The surface this nanobody covers is a largely hydrophobic stretch of beta strands and neighboring loops, with a few histidine and arginine side chains among them. It belongs to a type II secretion system GspC N-terminal domain-containing protein from a Poribacteria bacterium. All structures and binding effects here are model predictions, not experimental findings.

Target: MDTPRPSEPYRLLGTILASNGNSPPRAIIQTTAGHQTHLVTTGDNLDAETKIVDIQHRQVTLSTNGKQRTLRLDIRF

Starting nanobody: QLQLVESGGGLVQAGGSMRLSCAASRNIIDLLYGWHRQAPGKQRELVAKIANIETLKADSVKGRFTISRDNTKNTVYLQMNSLKVEDTAVYYCAALDIYTGETYWGQGTQVTVSS

Predicted starting complex, target first:
């Protein structure tokens, strides 16, 4: 039985890192379906099961149901 | 709304350099900017993008092109070095409003690289 390979529902469009610690880092994340844009910070939920764990230069770490994965800055705009 | 006006295009010899400018009609701090290009017969493609200071460049221009912004002038730049004939295209400035998701485009500026 073939299992379809999961596709990533999110893409990382950009990161905004504060130059000095007055504000948390932010990420610009877009849904691959519907092209909805989310401006998020560490600890935010993208959906009921997905949380932002970390925001670094050019990448974001997500946790879905306790399993982490990395979004790298997407070439699309 | 937001208007973007590109300038700096023209004719340049292969191996040369050129800087494109994109002037925005208002404050640009909360925007994601990109430069796209469209060569004859090709689909429009992202060349480089910038949010605050974080940038991403297409592999085809890595090491040769640099995107930057000057918020005091509401202007985004594309510095193009070591130009190749295949870089010939119309170059478009684009901006994404990070709160609404709306994308704004400039009219384009022609870059022609001669051998």
């Amino acid at each position: 039985m073939d299992t379809p390979r999961p596709s990533e529902p999110y893409r990382l469009l950009g990161t905004i890192l504060a130059s000095n610690g007055n504000s948390p880092p932010r990420a610009i994340i877009q849904t691959t379906a519907g092209h909805q844009t989310h401006l998020v910070t560490t600890g935010d939920n993208l959906d009921a099961e997905t949380k932002i764990v970390d925001i670094q230069h050019r990448q974001v770490t997500l946790s879905t149901n306790g399993k982490q994965r990395t979004l790298r800055l997407d070439i699309r705009f | 709304q937001l208007q973007l006006v590109e300038s700096g295009g023209g004719l340049v010899q292969a191996g040369g350099s050129m800087r494109l400018s994109c002037a925005a009609s208002r404050n640009i701090i909360d925007l994601l900017y990109g430069w796209h290009r469209q060569a004859p017969g090709k689909q429009r493609e992202l060349v480089a993008k910038i949010a605050n200071i974080e940038t991403l460049k297409a592999d085809s221009v890595k090491g040769r092109f640099t995107i930057s912004r000057d918020n005091t002038k509401n202007t985004v730049y594309l510095q193009m070095n070591s130009l190749k004939v295949e870089d010939t295209a119309v170059y478009y400035c684009a901006a994404l409003d990070i709160y609404t998701g709306e994308t704004y485009w400039g009219q384009g500026t022609q870059v022609t690289v001669s051998s």

Numbering is sequential along each chain, with no antibody scheme. Initially, binder Leu32, His36, Ala94 and Leu96 surround target Phe77, CDR2 reaches across target Ile16, His57, Arg58 and Leu73, and CDR3 covers target Ile28 and Leu39. Each mutant is built on the reference, meaning the best design so far.

## Gly34Leu

The binder with Gly34Leu is predicted to underperform the reference. Gly34 in CDR1 only grazes target Phe77. There may be no room for a leucine, but the mutant cannot be placed reliably, so that is an inference. Glycine stays.

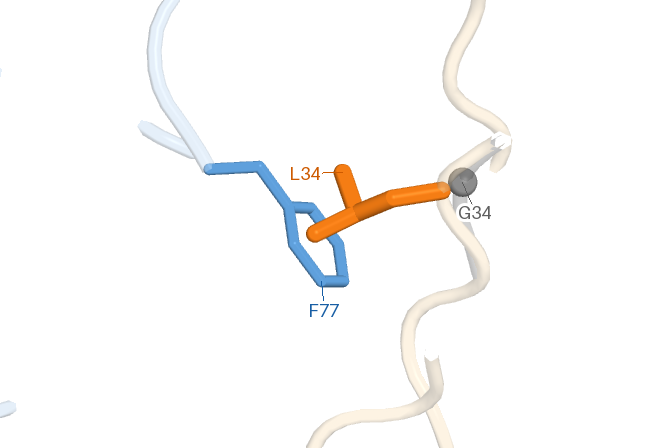
Gly34Leu overlaid on the earlier pose near target Phe77, with the old residue gray, the new one orange and the target blue. These views use one predicted model apiece and draw its polar contacts as dashes; the discussion ignores those that don't recur across predictions.

## Asn52Asp

With Asn52Asp, predicted binding is enhanced. This CDR2 residue still rests against target Ile16 but loses its hydrogen bond to the Leu17 backbone, and binder Lys49 leaves target Phe77. Those losses do not explain the gain. Asp52 joins the reference.

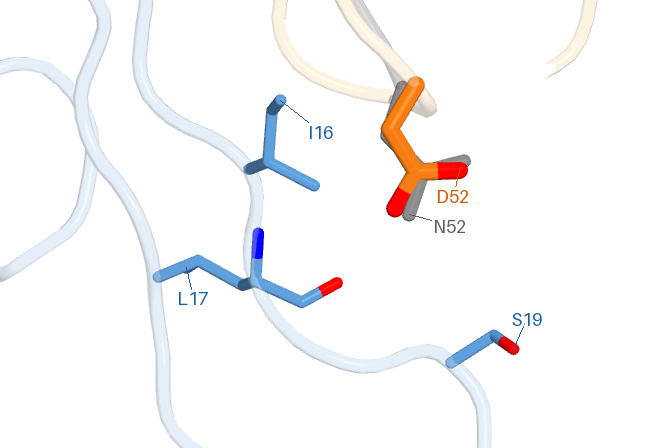
Asn52Asp with target Ile16, Leu17 and Ser19.

## Ala51Leu

The modelled interaction of the Ala51Leu mutant gains a great deal of strength. Alanine hardly reaches the target, whereas leucine settles against its Gly14 and Ile16, plausibly filling the space left by glycine's missing side chain. Binder Glu54 also trades its hydrogen bond to target His57 for bonds to Thr15 and contact with Gly14. Leu51 is carried forward.

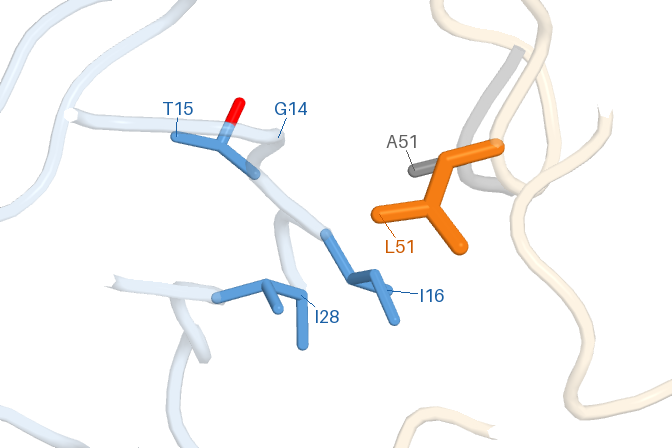
Ala51Leu with target Gly14, Thr15, Ile16 and Ile28.

## Leu56His

The computed effect of Leu56His is strongly unfavorable. Histidine keeps this CDR2 position against target Leu73 and Ile75 and adds a hydrogen bond to Arg58. That bond probably cannot repay the cost of setting a polar ring against two aliphatic side chains. Leucine stays.

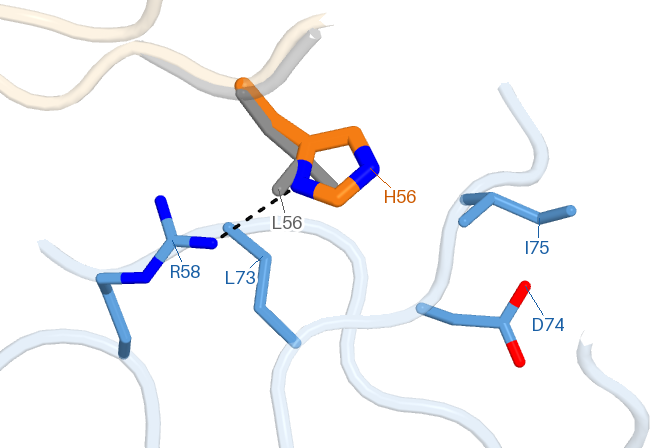
Leu56His with target Arg58, Leu73, Asp74 and Ile75.

## Leu96Phe

Leu96Phe is predicted to be highly detrimental. The new CDR3 ring retains target Phe77 and also reaches Leu13, but binder Glu54 leaves target Gly14 and Thr15 for His57. Extra bulk here may shift how CDR2 sits, and Leu96 remains.

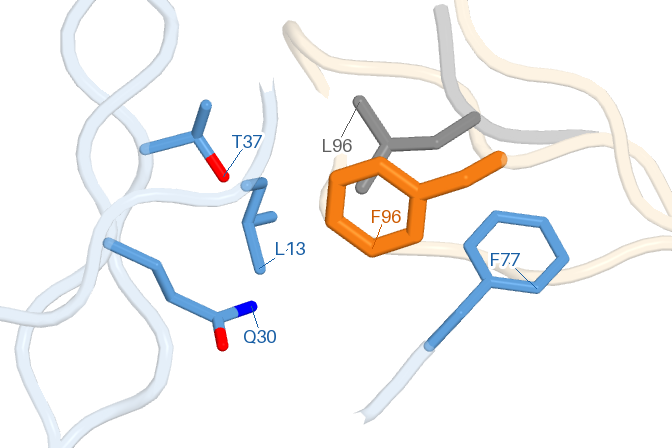
Leu96Phe with target Leu13, Gln30, Thr37 and Phe77.

## Leu32Ile/Leu56Val

Put simply, Leu32Ile/Leu56Val is expected to make the binder stick much less tightly. Both positions keep their target partners, Leu13 and Phe77 for residue 32, Leu73 and Ile75 for residue 56. However, binder Lys49 loses target Leu73, and binder Glu54 gives up target Gly14 and the Thr15 backbone while bonding to His57. Valine may be too short, though this pair alone cannot assign blame. Neither mutation is kept.

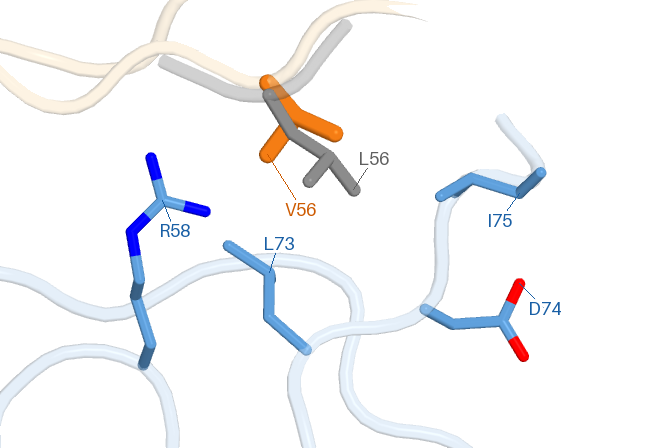
Leu56Val with target Arg58, Leu73, Asp74 and Ile75.

## Leu56Met/Ile98Leu

The binder with Leu56Met/Ile98Leu falls short of the reference in predicted binding. Methionine holds target Leu73 and Ile75 and adds Asp74, while residue 98 in CDR3 keeps target Ile28 but loses Leu39. That missing hydrophobic contact is a plausible cost. The reference stands.

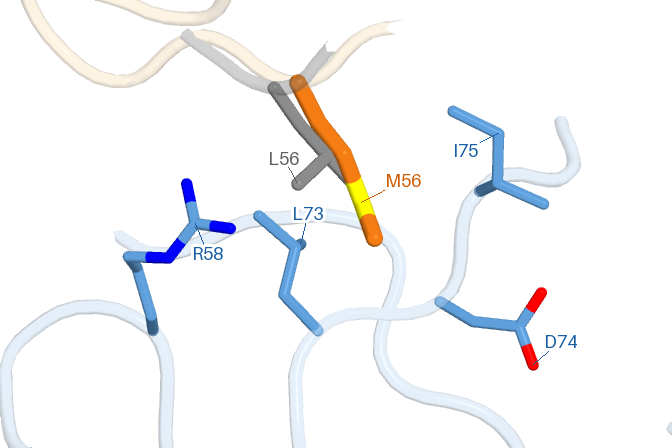
Leu56Met in the double mutant, with target Arg58, Leu73, Asp74 and Ile75.

## Leu56Met

With Leu56Met alone, predicted binding is roughly preserved. The flexible, nonpolar methionine covers target Leu73 and Ile75 as leucine does, and its added contact with Asp74 brings no clear benefit. This points to Ile98Leu as the liability in the previous pair. The reference keeps Leu56.

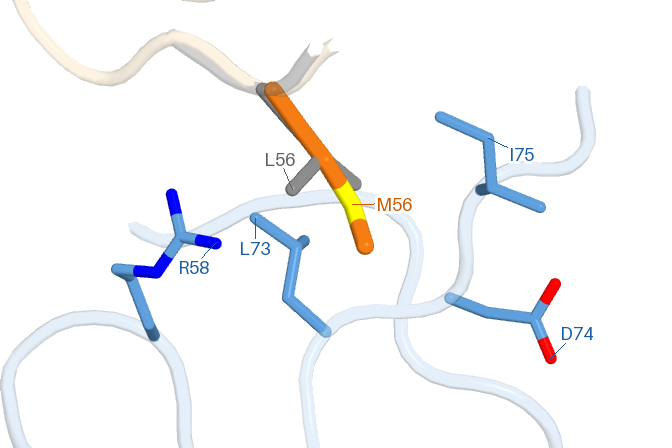
Leu56Met with target Arg58, Leu73, Asp74 and Ile75.

## Leu51Tyr

The modelled interaction of the Leu51Tyr mutant is far weaker. Leucine lies against target Gly14 and Ile16, where a long, rigid phenol may not fit. No trustworthy bound structure emerges to check that idea, and leucine stays.

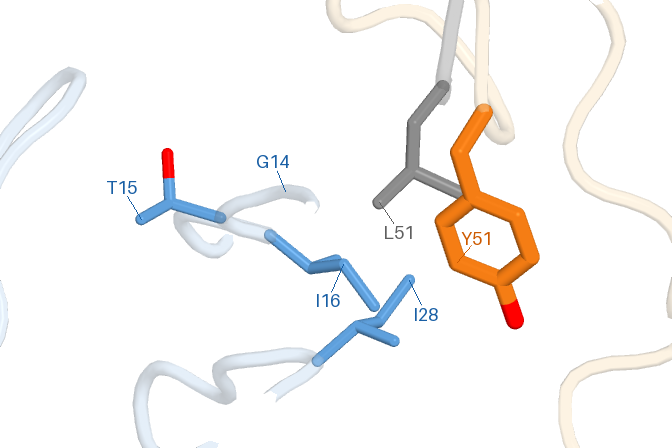
Leu51Tyr with target Gly14, Thr15, Ile16 and Ile28.

## Leu51Met

For Leu51Met, the computed effect is very unfavorable. Methionine keeps target Ile16 and reaches Ile28 but leaves Gly14, while binder Glu54 swaps target Gly14 and Thr15 for His57. The site seems to need leucine's branched shape as well as its hydrophobicity, and Leu51 remains.

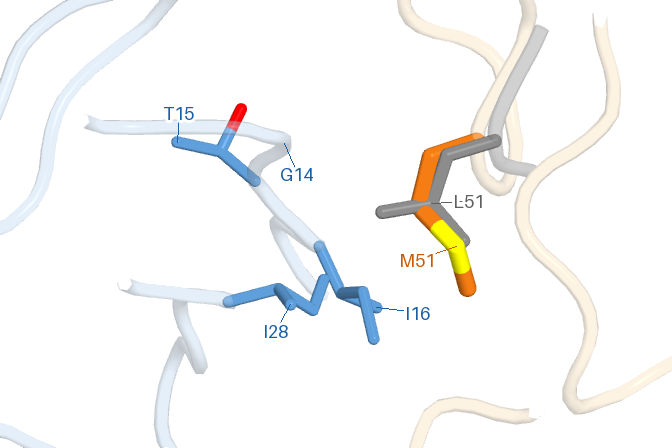
Leu51Met with target Gly14, Thr15, Ile16 and Ile28.

## Asp52Glu/Glu54Asp

Asp52Glu/Glu54Asp is predicted to be detrimental to binding. Binder residue 52 stays on target Ile16. The shortened residue 54 forms a salt bridge with target Arg58 but gives up its packing and its hydrogen bonds to Thr15 and the Arg58 backbone. That may be a poor trade, although the two effects cannot be separated. The pair is dropped.

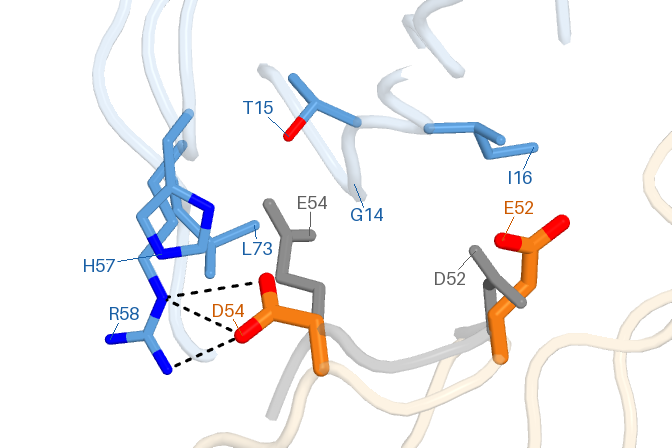
Asp52Glu/Glu54Asp with target Thr15, Ile16, His57 and Arg58.

## Glu54Tyr/Ile98Phe

Glu54Tyr/Ile98Phe is expected to loosen the binder's grip greatly. Tyrosine lies against target Leu17 and His57, without glutamate's hydrogen bonds to Thr15 and Arg58. Phenylalanine keeps target Ile28 and Leu39 and adds Ile16. Lost hydrogen bonds, aromatic crowding or both could be responsible, and neither mutation is kept.

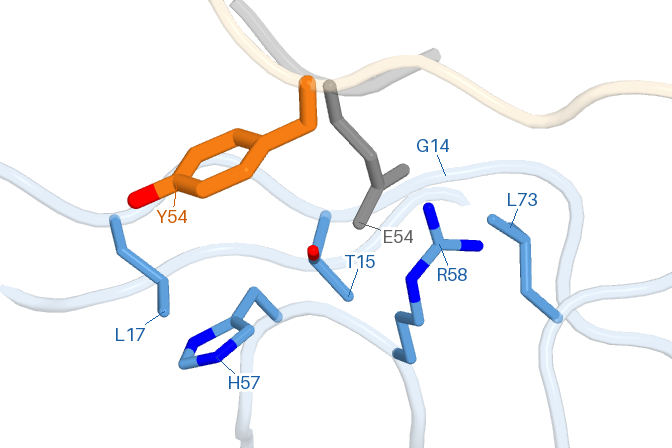
Glu54Tyr with target Thr15, Leu17, His57 and Arg58.

## Tyr33Met/Glu54Asp

The binder with Tyr33Met/Glu54Asp is predicted to outbind the reference. Residue 33 in CDR1 only brushes target Phe77 before and after. Asp54 lacks glutamate's bonds to the target backbone, but hydrogen-bonds to target Thr15 and His57 and nestles against His57 and Arg58. Binder Ile53 now meets His57 too.

Glu54Asp also appears in an unfavorable pair, so either its context matters or Met33 helps in a way the contacts do not show. Both mutations enter the reference.

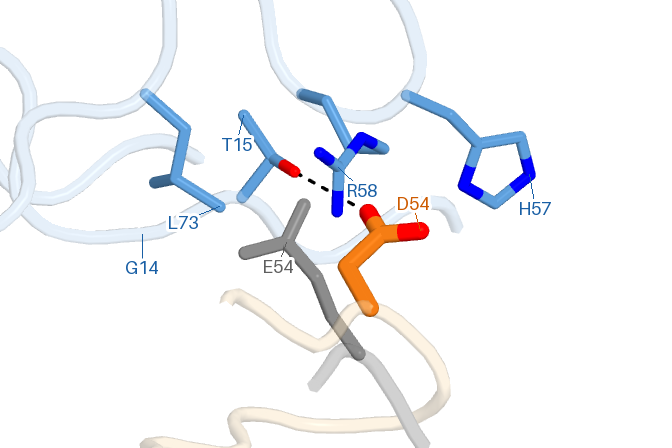
Glu54Asp with target Gly14, Thr15, His57, Arg58 and Leu73.

## Thr55Glu/Ala94Val

The modelled interaction of Thr55Glu/Ala94Val keeps about the strength of the reference. Binder residue 55 bonds to target Arg58 through its own backbone, which probably makes its side chain less important. Valine at 94 touches target Phe77 as alanine does. The reference is unchanged.

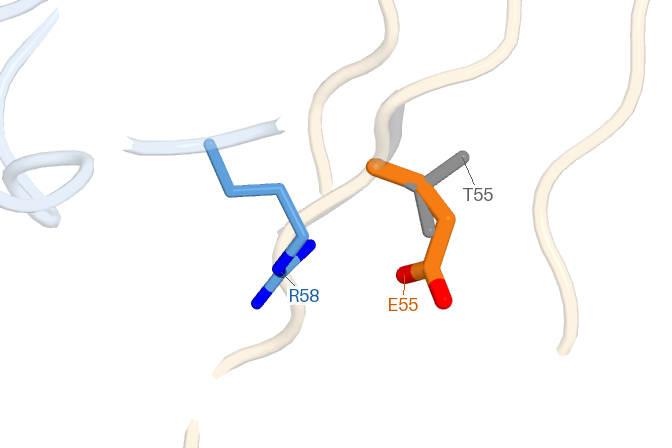
Thr55Glu with target Arg58.

## Leu56Trp

The computed effect of Leu56Trp is unfavorable. Tryptophan still covers target Leu73 and Ile75, but binder Leu46, Ile53 and Asp54 lose their packing against target Ile75, His57 and Arg58, respectively. The large indole may prop the surfaces apart. Leucine stays.

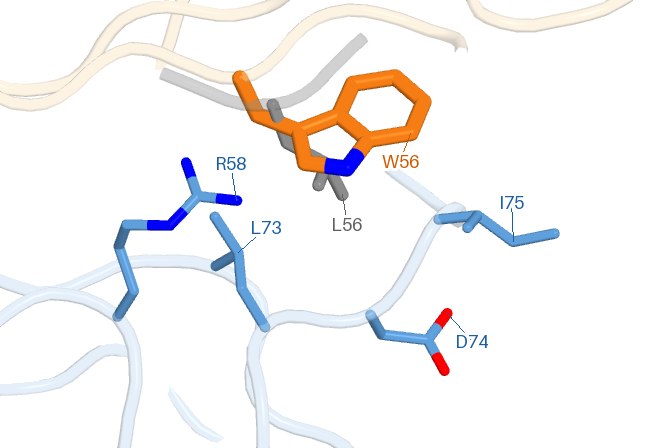
Leu56Trp with target Arg58, Leu73, Asp74 and Ile75.

## Leu32Ser

Leu32Ser is predicted to be severely detrimental. Leucine in CDR1 spans target Leu13 and Phe77, which a small polar serine presumably cannot do, although the mutant's placement is too uncertain to read contacts from. Leu32 remains.

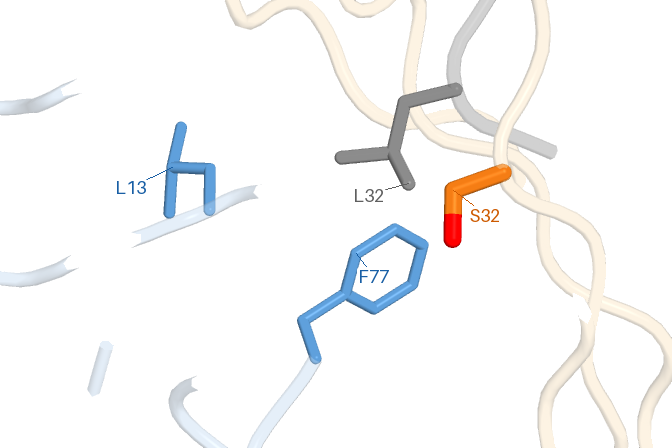
Leu32Ser with target Leu13 and Phe77.

## Leu32Ile

With Leu32Ile, the binder is expected to stick about as tightly as before. Isoleucine retains target Leu13 and Phe77 and adds Ile28, and binder Asp30 gains a salt bridge to target Arg26, with no net advantage. This tolerance suggests that Leu56Val is the problem in the earlier pair, though the background differs. The reference keeps leucine.

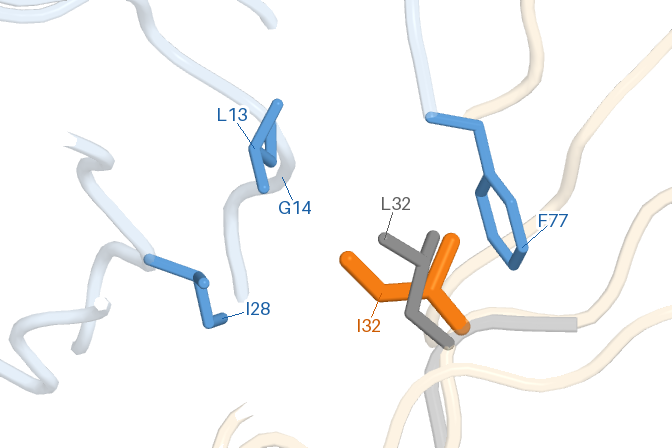
Leu32Ile with target Leu13, Gly14, Ile28 and Phe77.

## What the predictions favor

The best design carries Tyr33Met/Ala51Leu/Asn52Asp/Glu54Asp. It is predicted to bind far better than the start, with moderate confidence in the modelled interface.

Final nanobody: QLQLVESGGGLVQAGGSMRLSCAASRNIIDLLMGWHRQAPGKQRELVAKILDIDTLKADSVKGRFTISRDNTKNTVYLQMNSLKVEDTAVYYCAALDIYTGETYWGQGTQVTVSS

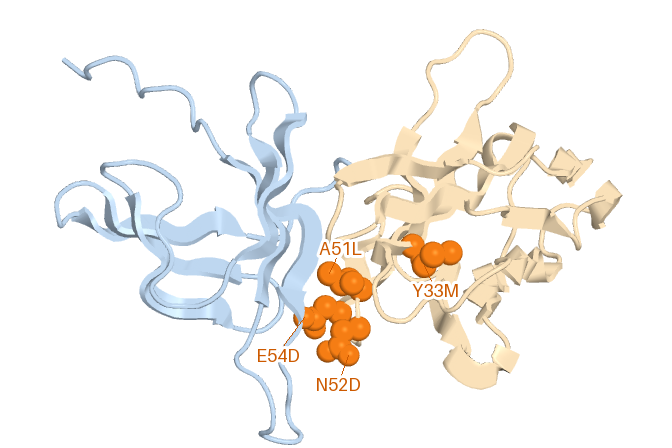
The final complex, target pale blue and binder pale orange, with side chains that differ from the start as orange spheres.

The predictions favor medium-sized aliphatic side chains over this target's hydrophobic surface. On the binder, that means leucine at 51 over target Gly14 and Ile16, leucine or methionine at 56 against target Leu73 and Ile75, and isoleucine at 98 across target Ile28 and Leu39. Around target Phe77, they favor leucine or isoleucine at binder position 32, leucine at 96 and glycine at 34.

The favored polar contacts run from binder Lys49 to the target backbone, from the backbone of binder residue 55 to target Arg58, and from binder Asp54 (in the company of Met33 and Asp52) to target Thr15 and His57.

The changes to avoid are polar residues at binder positions 32 and 56, aromatics at 51, 56 and 96, alanine or methionine at 51, and probably valine at 56 and leucine at 98. In these models, a side chain of the right shape tends to matter more than an extra contact.